The target was small ribosomal subunit protein uS15c.

Target sequence: MIKNLSVRPSLIPREQRGSVESQVCYLTGRIKRLTEHLDLHGRDYSSQRGLWKIVGKRKRLLIYLFKKDRLRYKSLIGQLDMRGPR

Starting binder sequence: QIPFYLVFFDILDDVFDEAIEEVEDEEEKKKLTKEFFKFEKEAEEYAFKYGSSPEEFFKYFEKLSKQYSKNSEFLKKVFEKVRDKFLKEFNQ

Co-folded model of the target and the binder:
């Protein structure tokens, strides 16, 4: 697919600014979809790298939230458990 | 306050992803991606430690990137582009 999905680093979507929680939830959805894709296409290295990247982004946001506001972190982690496939 | 390292690592990932698309050999791709991931993890640990000091982090980035560049012209070019883009985002 020829696409405009790639976003230049300096063009971060401003609609994602609402909260760290919103960004983490968005990334969690992407992680779920990409994980399901890799279950079907296990040798898709491009998708595997993509998964590693967005997992890393989510980790960095979670570490920031943990240091900034422990209560928001705990609430978000509870929400993430409800979103897991299990 | 948005931590500077969120911007830095977004730039780093995007530059690497753009550059690695030009590598045709899958075994070289895997090797370079593994080295890049190792660099990224080391840089993350430092950024978390010095999250409020972009200047100290940038000094560390320069040192660490030189270490990884000794054996990889590919990564050298990646880090040069990252430096250029990061400085534009923070100084301009």
């Amino acid at each position: 697919m020829i696409k405009n999905l790639s976003v230049r680093p300096s063009l971060i979507p401003r609609e994602q600014r609402g909260s760290v929680e919103s960004q983490v939830c968005y990334l969690t959805g992407r992680i779920k979809r990409l994980t399901e894709h890799l279950d079907l296409h296990g040798r898709d290295y491009s998708s595997q790298r993509g998964l590693w990247k967005i997992v890393g982004k989510r980790k960095r946001l979670l570490i920031y939230l943990f240091k900034k506001d422990r209560l928001r972190y705990k609430s978000l982690i509870g929400q993430l458990d409800m979103r897991g496939p299990r | 306050q948005i931590p500077f390292y969120l911007v830095f690592f977004d730039i780093l990932d995007d530059v690497f992803d753009e550059a690695i698309e030009e590598v045709e050999d899958e075994e070289e791709k895997k090797k370079l991606t593994k080295e890049f991931f190792k660099f990224e993890k080391e840089a993350e640990e430092y950024a978390f430690k010095y999250g409020s000091s972009p200047e100290e982090f940038f000094k560390y980035f320069e040192k660490l990137s030189k270490q990884y560049s000794k054996n990889s012209e590919f990564l050298k070019k990646v880090f040069e582009k990252v430096r250029d883009k990061f400085l534009k985002e923070f100084n301009q």

All structures and binding effects described here came from computed models of the complex, and none was measured.

## Design 1: Gln1Ser

Gln1Ser was likely a setback, by prediction, relative to the starting binder, which served as the first parent sequence (the best design so far). Gln1, in the binder's opening loop, had formed a backbone hydrogen bond with target Tyr64. With serine, no reliable binding geometry emerged. Serine offers the same backbone groups, so that bond alone did not explain the result.

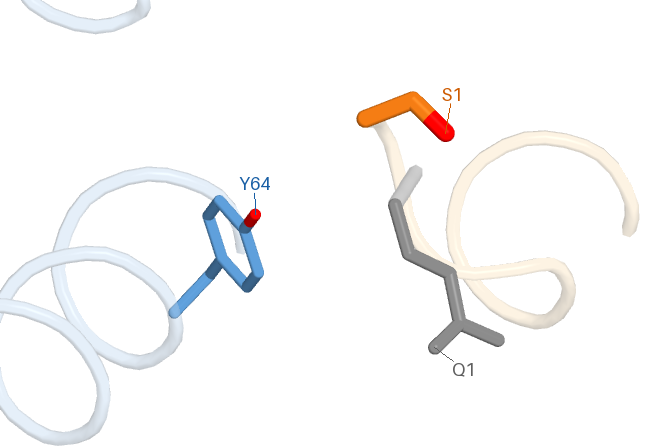
Gln1Ser on the parent's pose near target Tyr64, with the old side chain in gray, the new one in orange and the target in blue. Throughout, dashed lines are the polar contacts of just the one model drawn; the discussion ignores those that don't recur across predictions.

## Design 2: Asp13Asn

With Asp13Asn, the model suggested, the binder might well bind more avidly. Asp13, in helix 1, had made salt bridges with target Arg49 and Arg60 and rested against Lys53. Asparagine kept the Lys53 contact and hydrogen-bonded to Arg49, while a shift in pose brought binder Lys29 against target Tyr45. A neutral amide may have suited a site already flanked by the binder's acidic Asp10, Asp14 and Asp17. This design became the parent sequence.

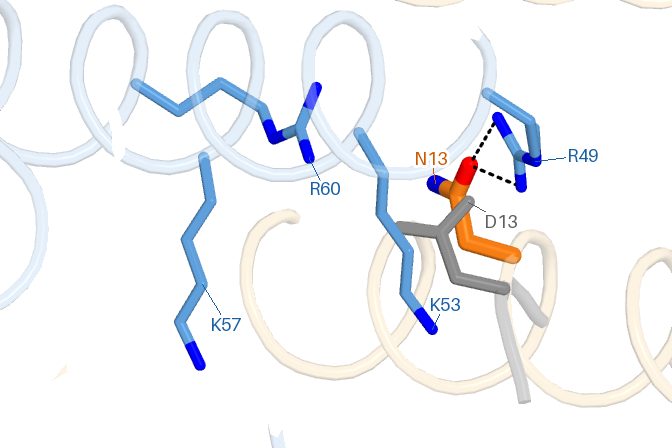
Asp13Asn with target Arg49, Lys53, Lys57 and Arg60.

## Design 3: Phe48Glu

For Phe48Glu, the model expected binding to fall sharply. Phe48, in helix 2, had lain against target Arg60 and Ile63, with a backbone hydrogen bond to Lys67. Glutamate kept the latter two contacts in a shifted pose, but lost Arg60 and formed no salt bridge. A carboxylate was probably a poor substitute for an aromatic ring beside the nonpolar Ile63. Phe48 was retained.

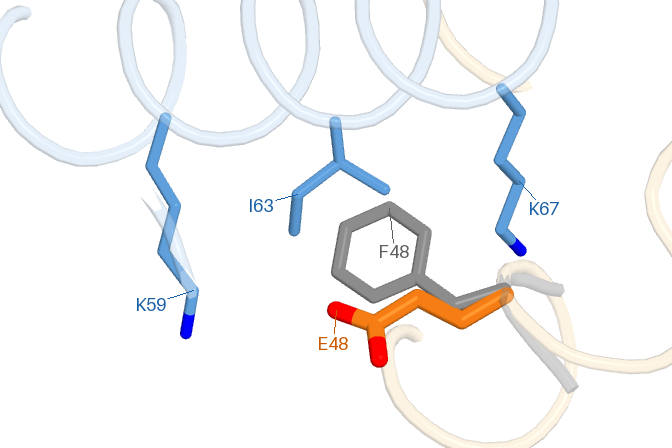
Phe48Glu with target Lys59, Ile63 and Lys67.

## Design 4: Glu44Leu

Glu44Leu was likely a major setback for predicted binding. Glu44, in helix 2, had paired with target Lys59 and Arg60, whereas the leucine variant could not be placed on the target with confidence. Leucine can neither balance a charge nor accept a side-chain hydrogen bond, which suggested that this site needed a polar group. The mutation was discarded.

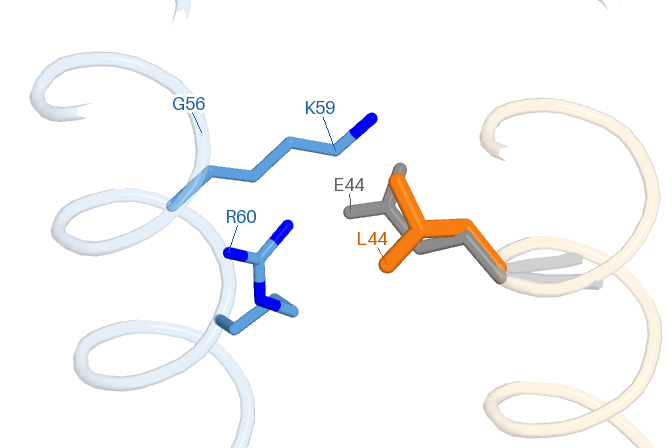
Glu44Leu on the parent's pose, with target Gly56, Lys59 and Arg60.

## Design 5: Thr33Ile + Phe37His + Glu44Thr

With Thr33Ile + Phe37His + Glu44Thr, all in helix 2, the binder might well grip the target more tightly, according to the prediction. Thr33 had hydrogen-bonded to target Tyr45; isoleucine traded that bond for broader packing across Tyr45, Arg49 and Trp52. His37 met target Trp52, as phenylalanine had. Thr44 gave up the glutamate's salt bridges but lay against target Lys59 and Arg60, hydrogen-bonding to the latter as leucine could not.

As the pose shifted, binder Glu45 paired with target Lys59, binder Phe36 reached target Arg49, and binder Phe48 exchanged target Arg60 for Phe66. Binder Asp14 lost its salt bridge to target Lys53. No single mutation could be credited, and all three entered the parent sequence.

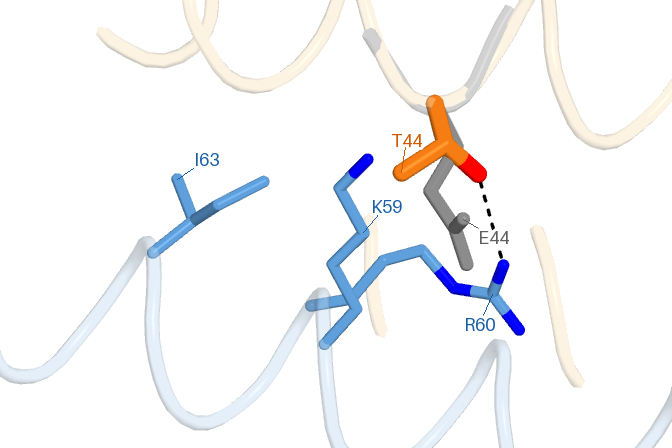
Glu44Thr with target Lys59, Arg60 and Ile63.

## Design 6: Phe90Met

For Phe90Met, the model expected a steep drop in binding. Neither residue at this helix 4 position touched the target consistently. The pose nevertheless moved, separating binder Glu45 from target Lys59 and binder Phe48 from target Phe66. The effect seemed indirect, perhaps because the ring supported the binder's own packing. Phe90 stayed.

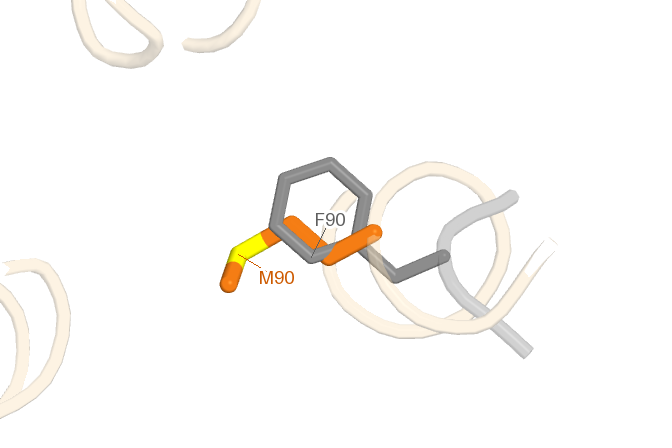
Phe90Met, with no target residue close enough to be drawn.

## Design 7: Gln1Val + Asp17Trp + Lys30Trp

Gln1Val + Asp17Trp + Lys30Trp was likely a severe setback, in the model's estimate. Gln1 had bonded through its backbone to target Tyr64, Asp17 in helix 1 had bridged target Arg49 and Lys53, and Lys30 in helix 2 had leaned on target Tyr45. The variant yielded no dependable pose and was dropped. Replacing a doubly paired acid with a bulky indole was one plausible cause, though the three effects could not be separated.

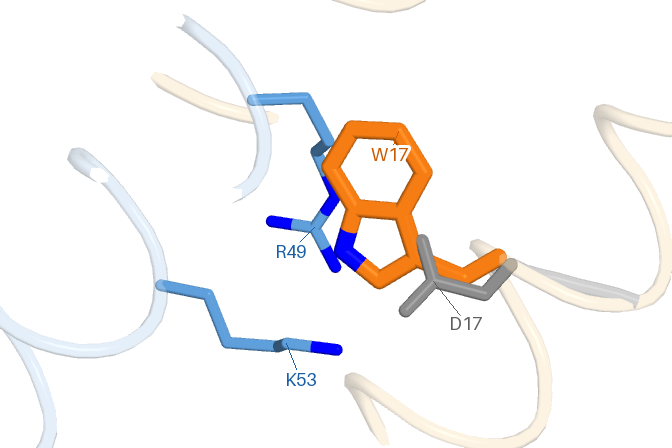
Asp17Trp on the parent's pose, with target Arg49 and Lys53.

## Design 8: Phe90Leu

With Phe90Leu, the binder might well bind far less avidly, the model indicated. Although Phe90 had no persistent target contact in the parent sequence, leucine left the complex without a well-defined arrangement. Two nonaromatic replacements had now fared badly, suggesting that the ring's shape mattered beyond its hydrophobicity. Phenylalanine was kept again.

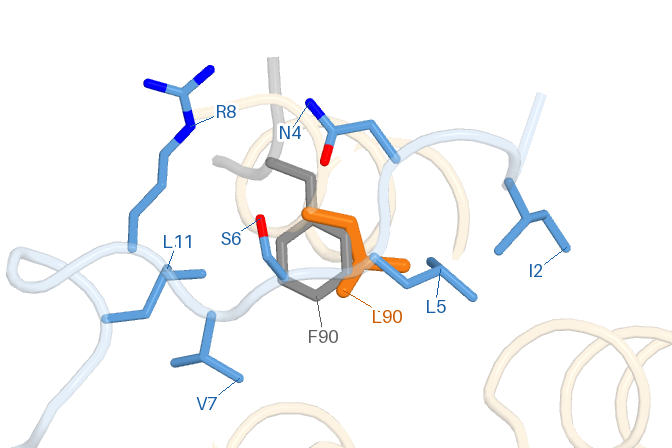
Phe90Leu on the parent's pose, near target residues including Leu5, Ser6, Val7 and Arg8.

## Design 9: Glu40Asp

For Glu40Asp, the model expected binding to rise. Glu40, in helix 2, had formed salt bridges with target Arg49 and Arg60. The shorter aspartate paired only with Arg60, and binder Asp14 regained its bridge to target Lys53. With one less methylene, the acid may have been held more precisely against a single partner. Asp40 joined the parent sequence.

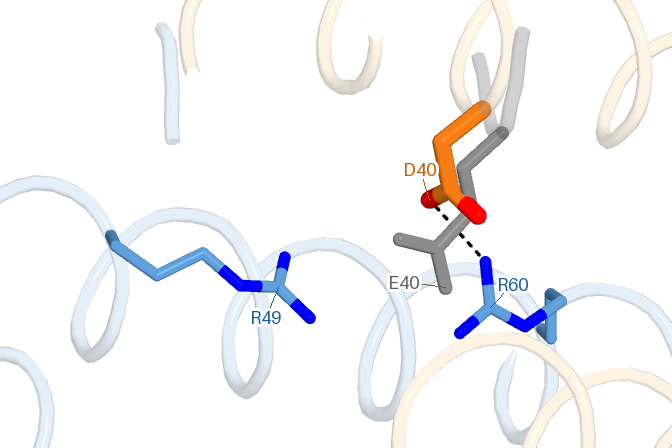
Glu40Asp with target Arg49 and Arg60.

## Design 10: Gly51Ser

Gly51Ser was likely a large step back in predicted binding. Gly51, in the loop after helix 2, had only grazed target Lys67, and serine hydrogen-bonded to it. However, binder Leu6, Pro54 and Phe90 lost their contacts with target Leu61, Leu5 and Ser6, respectively. Glycine permits backbone angles that other residues disfavor, so serine may have distorted the loop at the expense of packing elsewhere. Gly51 remained.

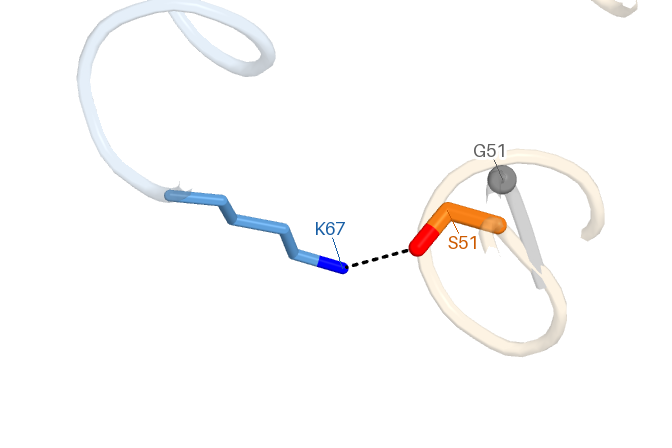
Gly51Ser with target Lys67.

## Design 11: His37Trp

With His37Trp, the modelled binder might well hold the target much more weakly. Both side chains at this helix 2 position packed against target Trp52, so the contacts offered no explanation. The indole may simply have been too large for a site that had accommodated histidine and phenylalanine. His37 was retained.

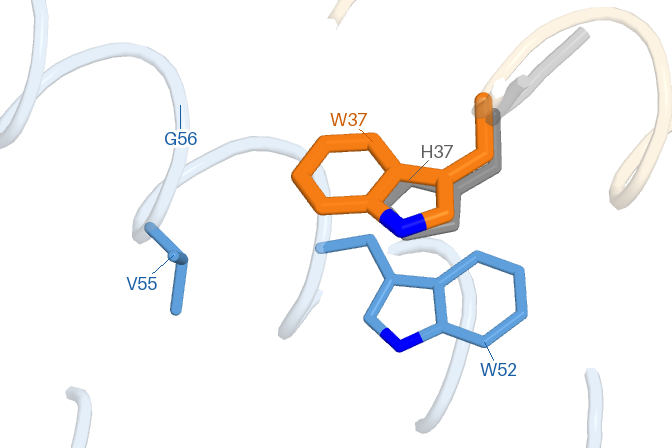
His37Trp with target Trp52, Val55 and Gly56.

## Design 12: Gln1Asp + Asn13Asp + Glu89Lys

For Gln1Asp + Asn13Asp + Glu89Lys, the model expected binding to fall a long way. The binder adopted a different pose, and position 1 lost its faint contact with target Tyr64. Asn13 had made two kinds of hydrogen bond to target Arg49, one involving backbone, and had packed on Lys53; aspartate made only a salt bridge to Arg49. In helix 4, Glu89Lys removed a salt bridge with target Arg8 and put a like charge in its place. Any of these could have contributed, and none was carried forward.

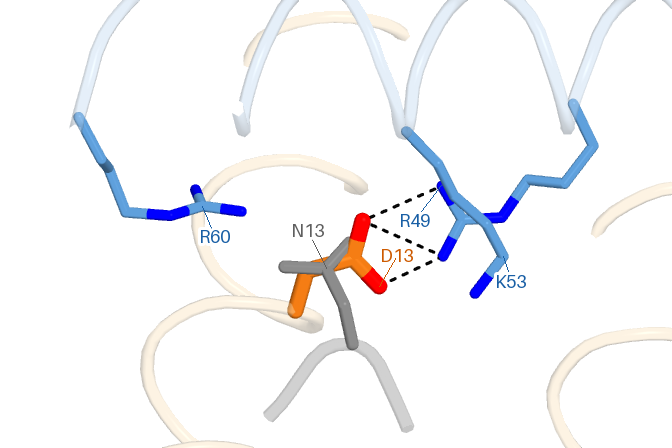
Asn13Asp with target Arg49, Lys53 and Arg60.

## Design 13: Leu6Val

Leu6Val was likely a substantial setback, as modelled. Valine in helix 1 still touched target Arg60 and Leu61, as leucine had, but the pose shifted. Binder Tyr5 gained a contact with target Arg60, while binder Asp14, Pro54 and Phe90 parted from target Lys53, Leu5 and Ser6. The shorter, branched side chain may have seated the helix differently. Leu6 stayed.

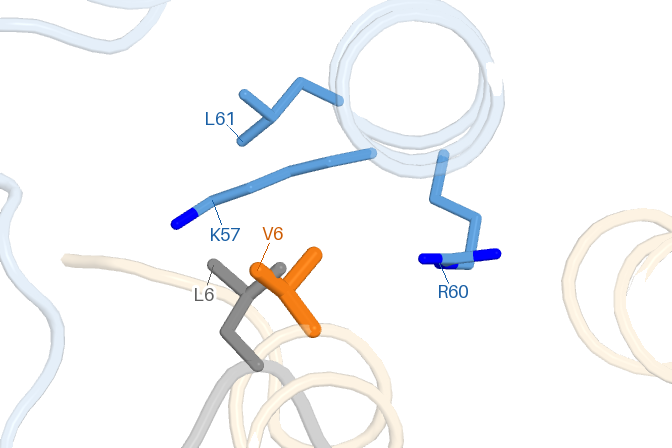
Leu6Val with target Lys57, Arg60 and Leu61.

## Design 14: Tyr5Gly + Asp40Gln + Leu87Phe

With Tyr5Gly + Asp40Gln + Leu87Phe, the binder might well lose much of its predicted affinity. Tyr5, in helix 1, had brushed target Arg60, Ile63 and Tyr64; Asp40 had paired with Arg60; and Leu87, in helix 4, had made no lasting contact. No convincing complex emerged, and the design was set aside. Glycine could have weakened helix 1 and glutamine removed a charge facing Arg60, but neither effect was isolated.

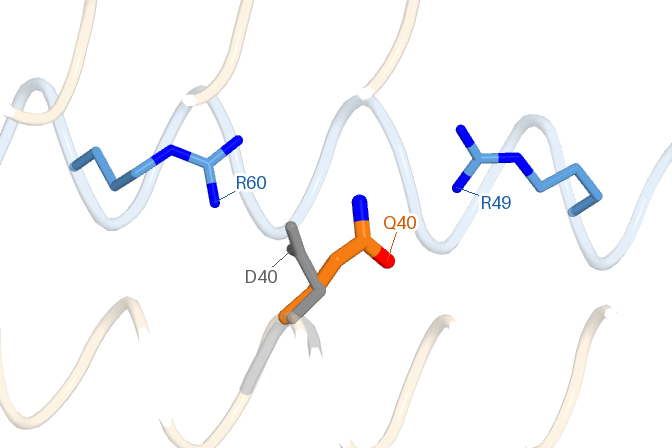
Asp40Gln on the parent's pose, with target Arg49 and Arg60.

## Design 15: Lys34Glu + Lys49Arg + Leu87Phe

For Lys34Glu + Lys49Arg + Leu87Phe, the model expected binding to hold about level. In helix 2, Glu34 rested on target Trp52 as lysine had, probably through the methylene groups both possess, and binder position 49 still only skimmed target Lys67. Phe87 made no steady contact, and binder Phe90 lost its contact with target Ser6. The result suggested that Leu87Phe alone had not caused the preceding loss. The parent sequence was unchanged.

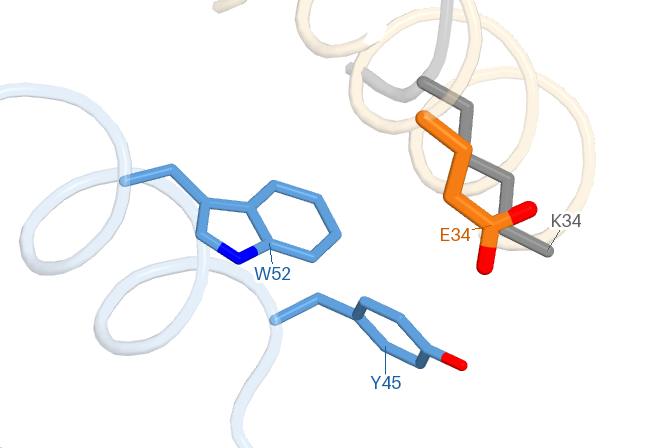
Lys34Glu with target Tyr45 and Trp52.

## Design 16: Asn13Gly

Asn13Gly was likely a serious setback for computed binding. Glycine removed the amide that had engaged target Arg49 and Lys53, and the binder's placement became uncertain. It may also have loosened helix 1. Merely lacking a charge at this position appeared insufficient, and Asn13 was kept.

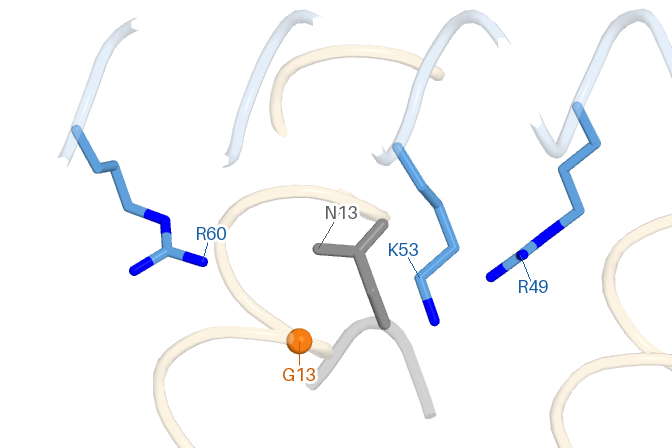
Asn13Gly on the parent's pose, with target Arg49, Lys53 and Arg60.

## Design 17: Asn13Asp

With Asn13Asp alone, the binder might well bind far less avidly, by the model's reckoning. As in design 12, the pose changed, and a salt bridge to target Arg49 replaced the hydrogen bonds and the packing on Lys53. This mutation was thus enough by itself to produce a large predicted loss. In agreement with design 2, the site seemed to prefer an amide to an acid despite its basic partners, and asparagine remained.

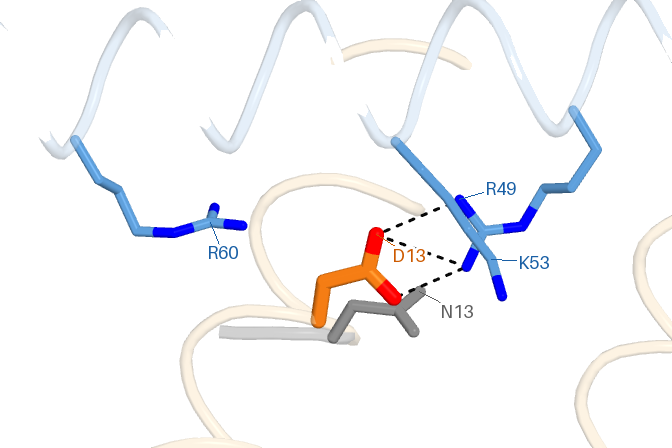
Asn13Asp with target Arg49, Lys53 and Arg60.

## Design 18: Phe48Val

For Phe48Val, the model expected binding to fall. Valine preserved the packing on target Ile63 and the backbone bond to Lys67 but no longer reached Phe66. In the shifted pose, binder Val7 met target Leu5, while binder Pro54 and Phe90 left target Leu5 and Ser6. Taken with the glutamate result, this suggested a need for both nonpolar character and the reach of a ring. Phe48 was retained.

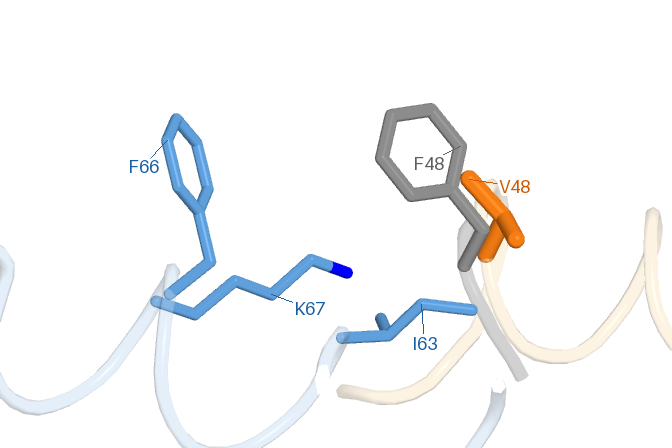
Phe48Val with target Ile63, Phe66 and Lys67.

## What the predictions favored

The best sequence was design 9, carrying Asp13Asn + Thr33Ile + Phe37His + Glu40Asp + Glu44Thr. Its modelled interface was confident, and its predicted binding was far better than that of the starting binder.

Final binder sequence: QIPFYLVFFDILNDVFDEAIEEVEDEEEKKKLIKEFHKFDKEATEYAFKYGSSPEEFFKYFEKLSKQYSKNSEFLKKVFEKVRDKFLKEFNQ

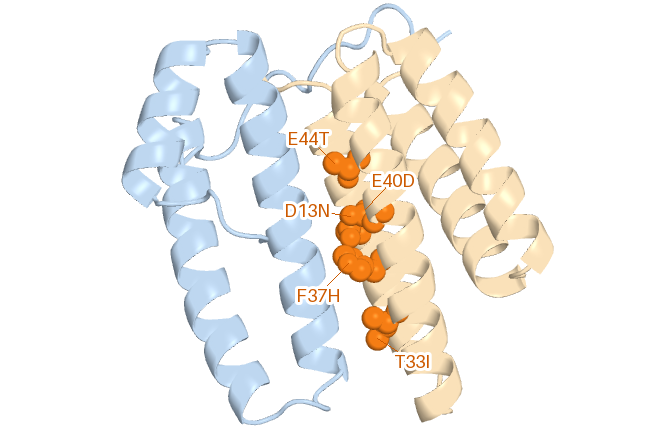
The final complex, with the target in pale blue, the binder in pale orange and the side chains that differ from the start as orange spheres.

Against the target's basic helical face of Arg49, Lys53, Lys57, Lys59 and Arg60, the predictions favored a mix of acidic and neutral polar groups. Binder Asp10, Asp14, Asp17, Asp40 and Glu45 supplied the salt bridges, with aspartate preferred to glutamate at position 40. Position 13 favored asparagine, and position 44 appeared to need a hydrogen-bonding group, such as that of threonine.

Nonpolar contacts surrounded these pairs. Binder Ile33 and His37 covered target Trp52, binder Leu6 met target Arg60 and Leu61, and binder Phe48 spanned target Ile63 and Phe66. Binder Phe4, Pro54, Phe58, Phe86 and Phe90 gathered along the target's N-terminal loop, mainly around Leu5, while binder Glu89 paired with target Arg8.

The predictions argued against replacing the binder's rings at 48 and 90, shortening Leu6, enlarging His37 to tryptophan, or putting serine at 1 or 51. They also disfavored leucine at 44 and aspartate or glycine at 13. An added hydrogen bond or salt bridge was no assurance of better predicted binding when it came with lost packing or a displaced binder.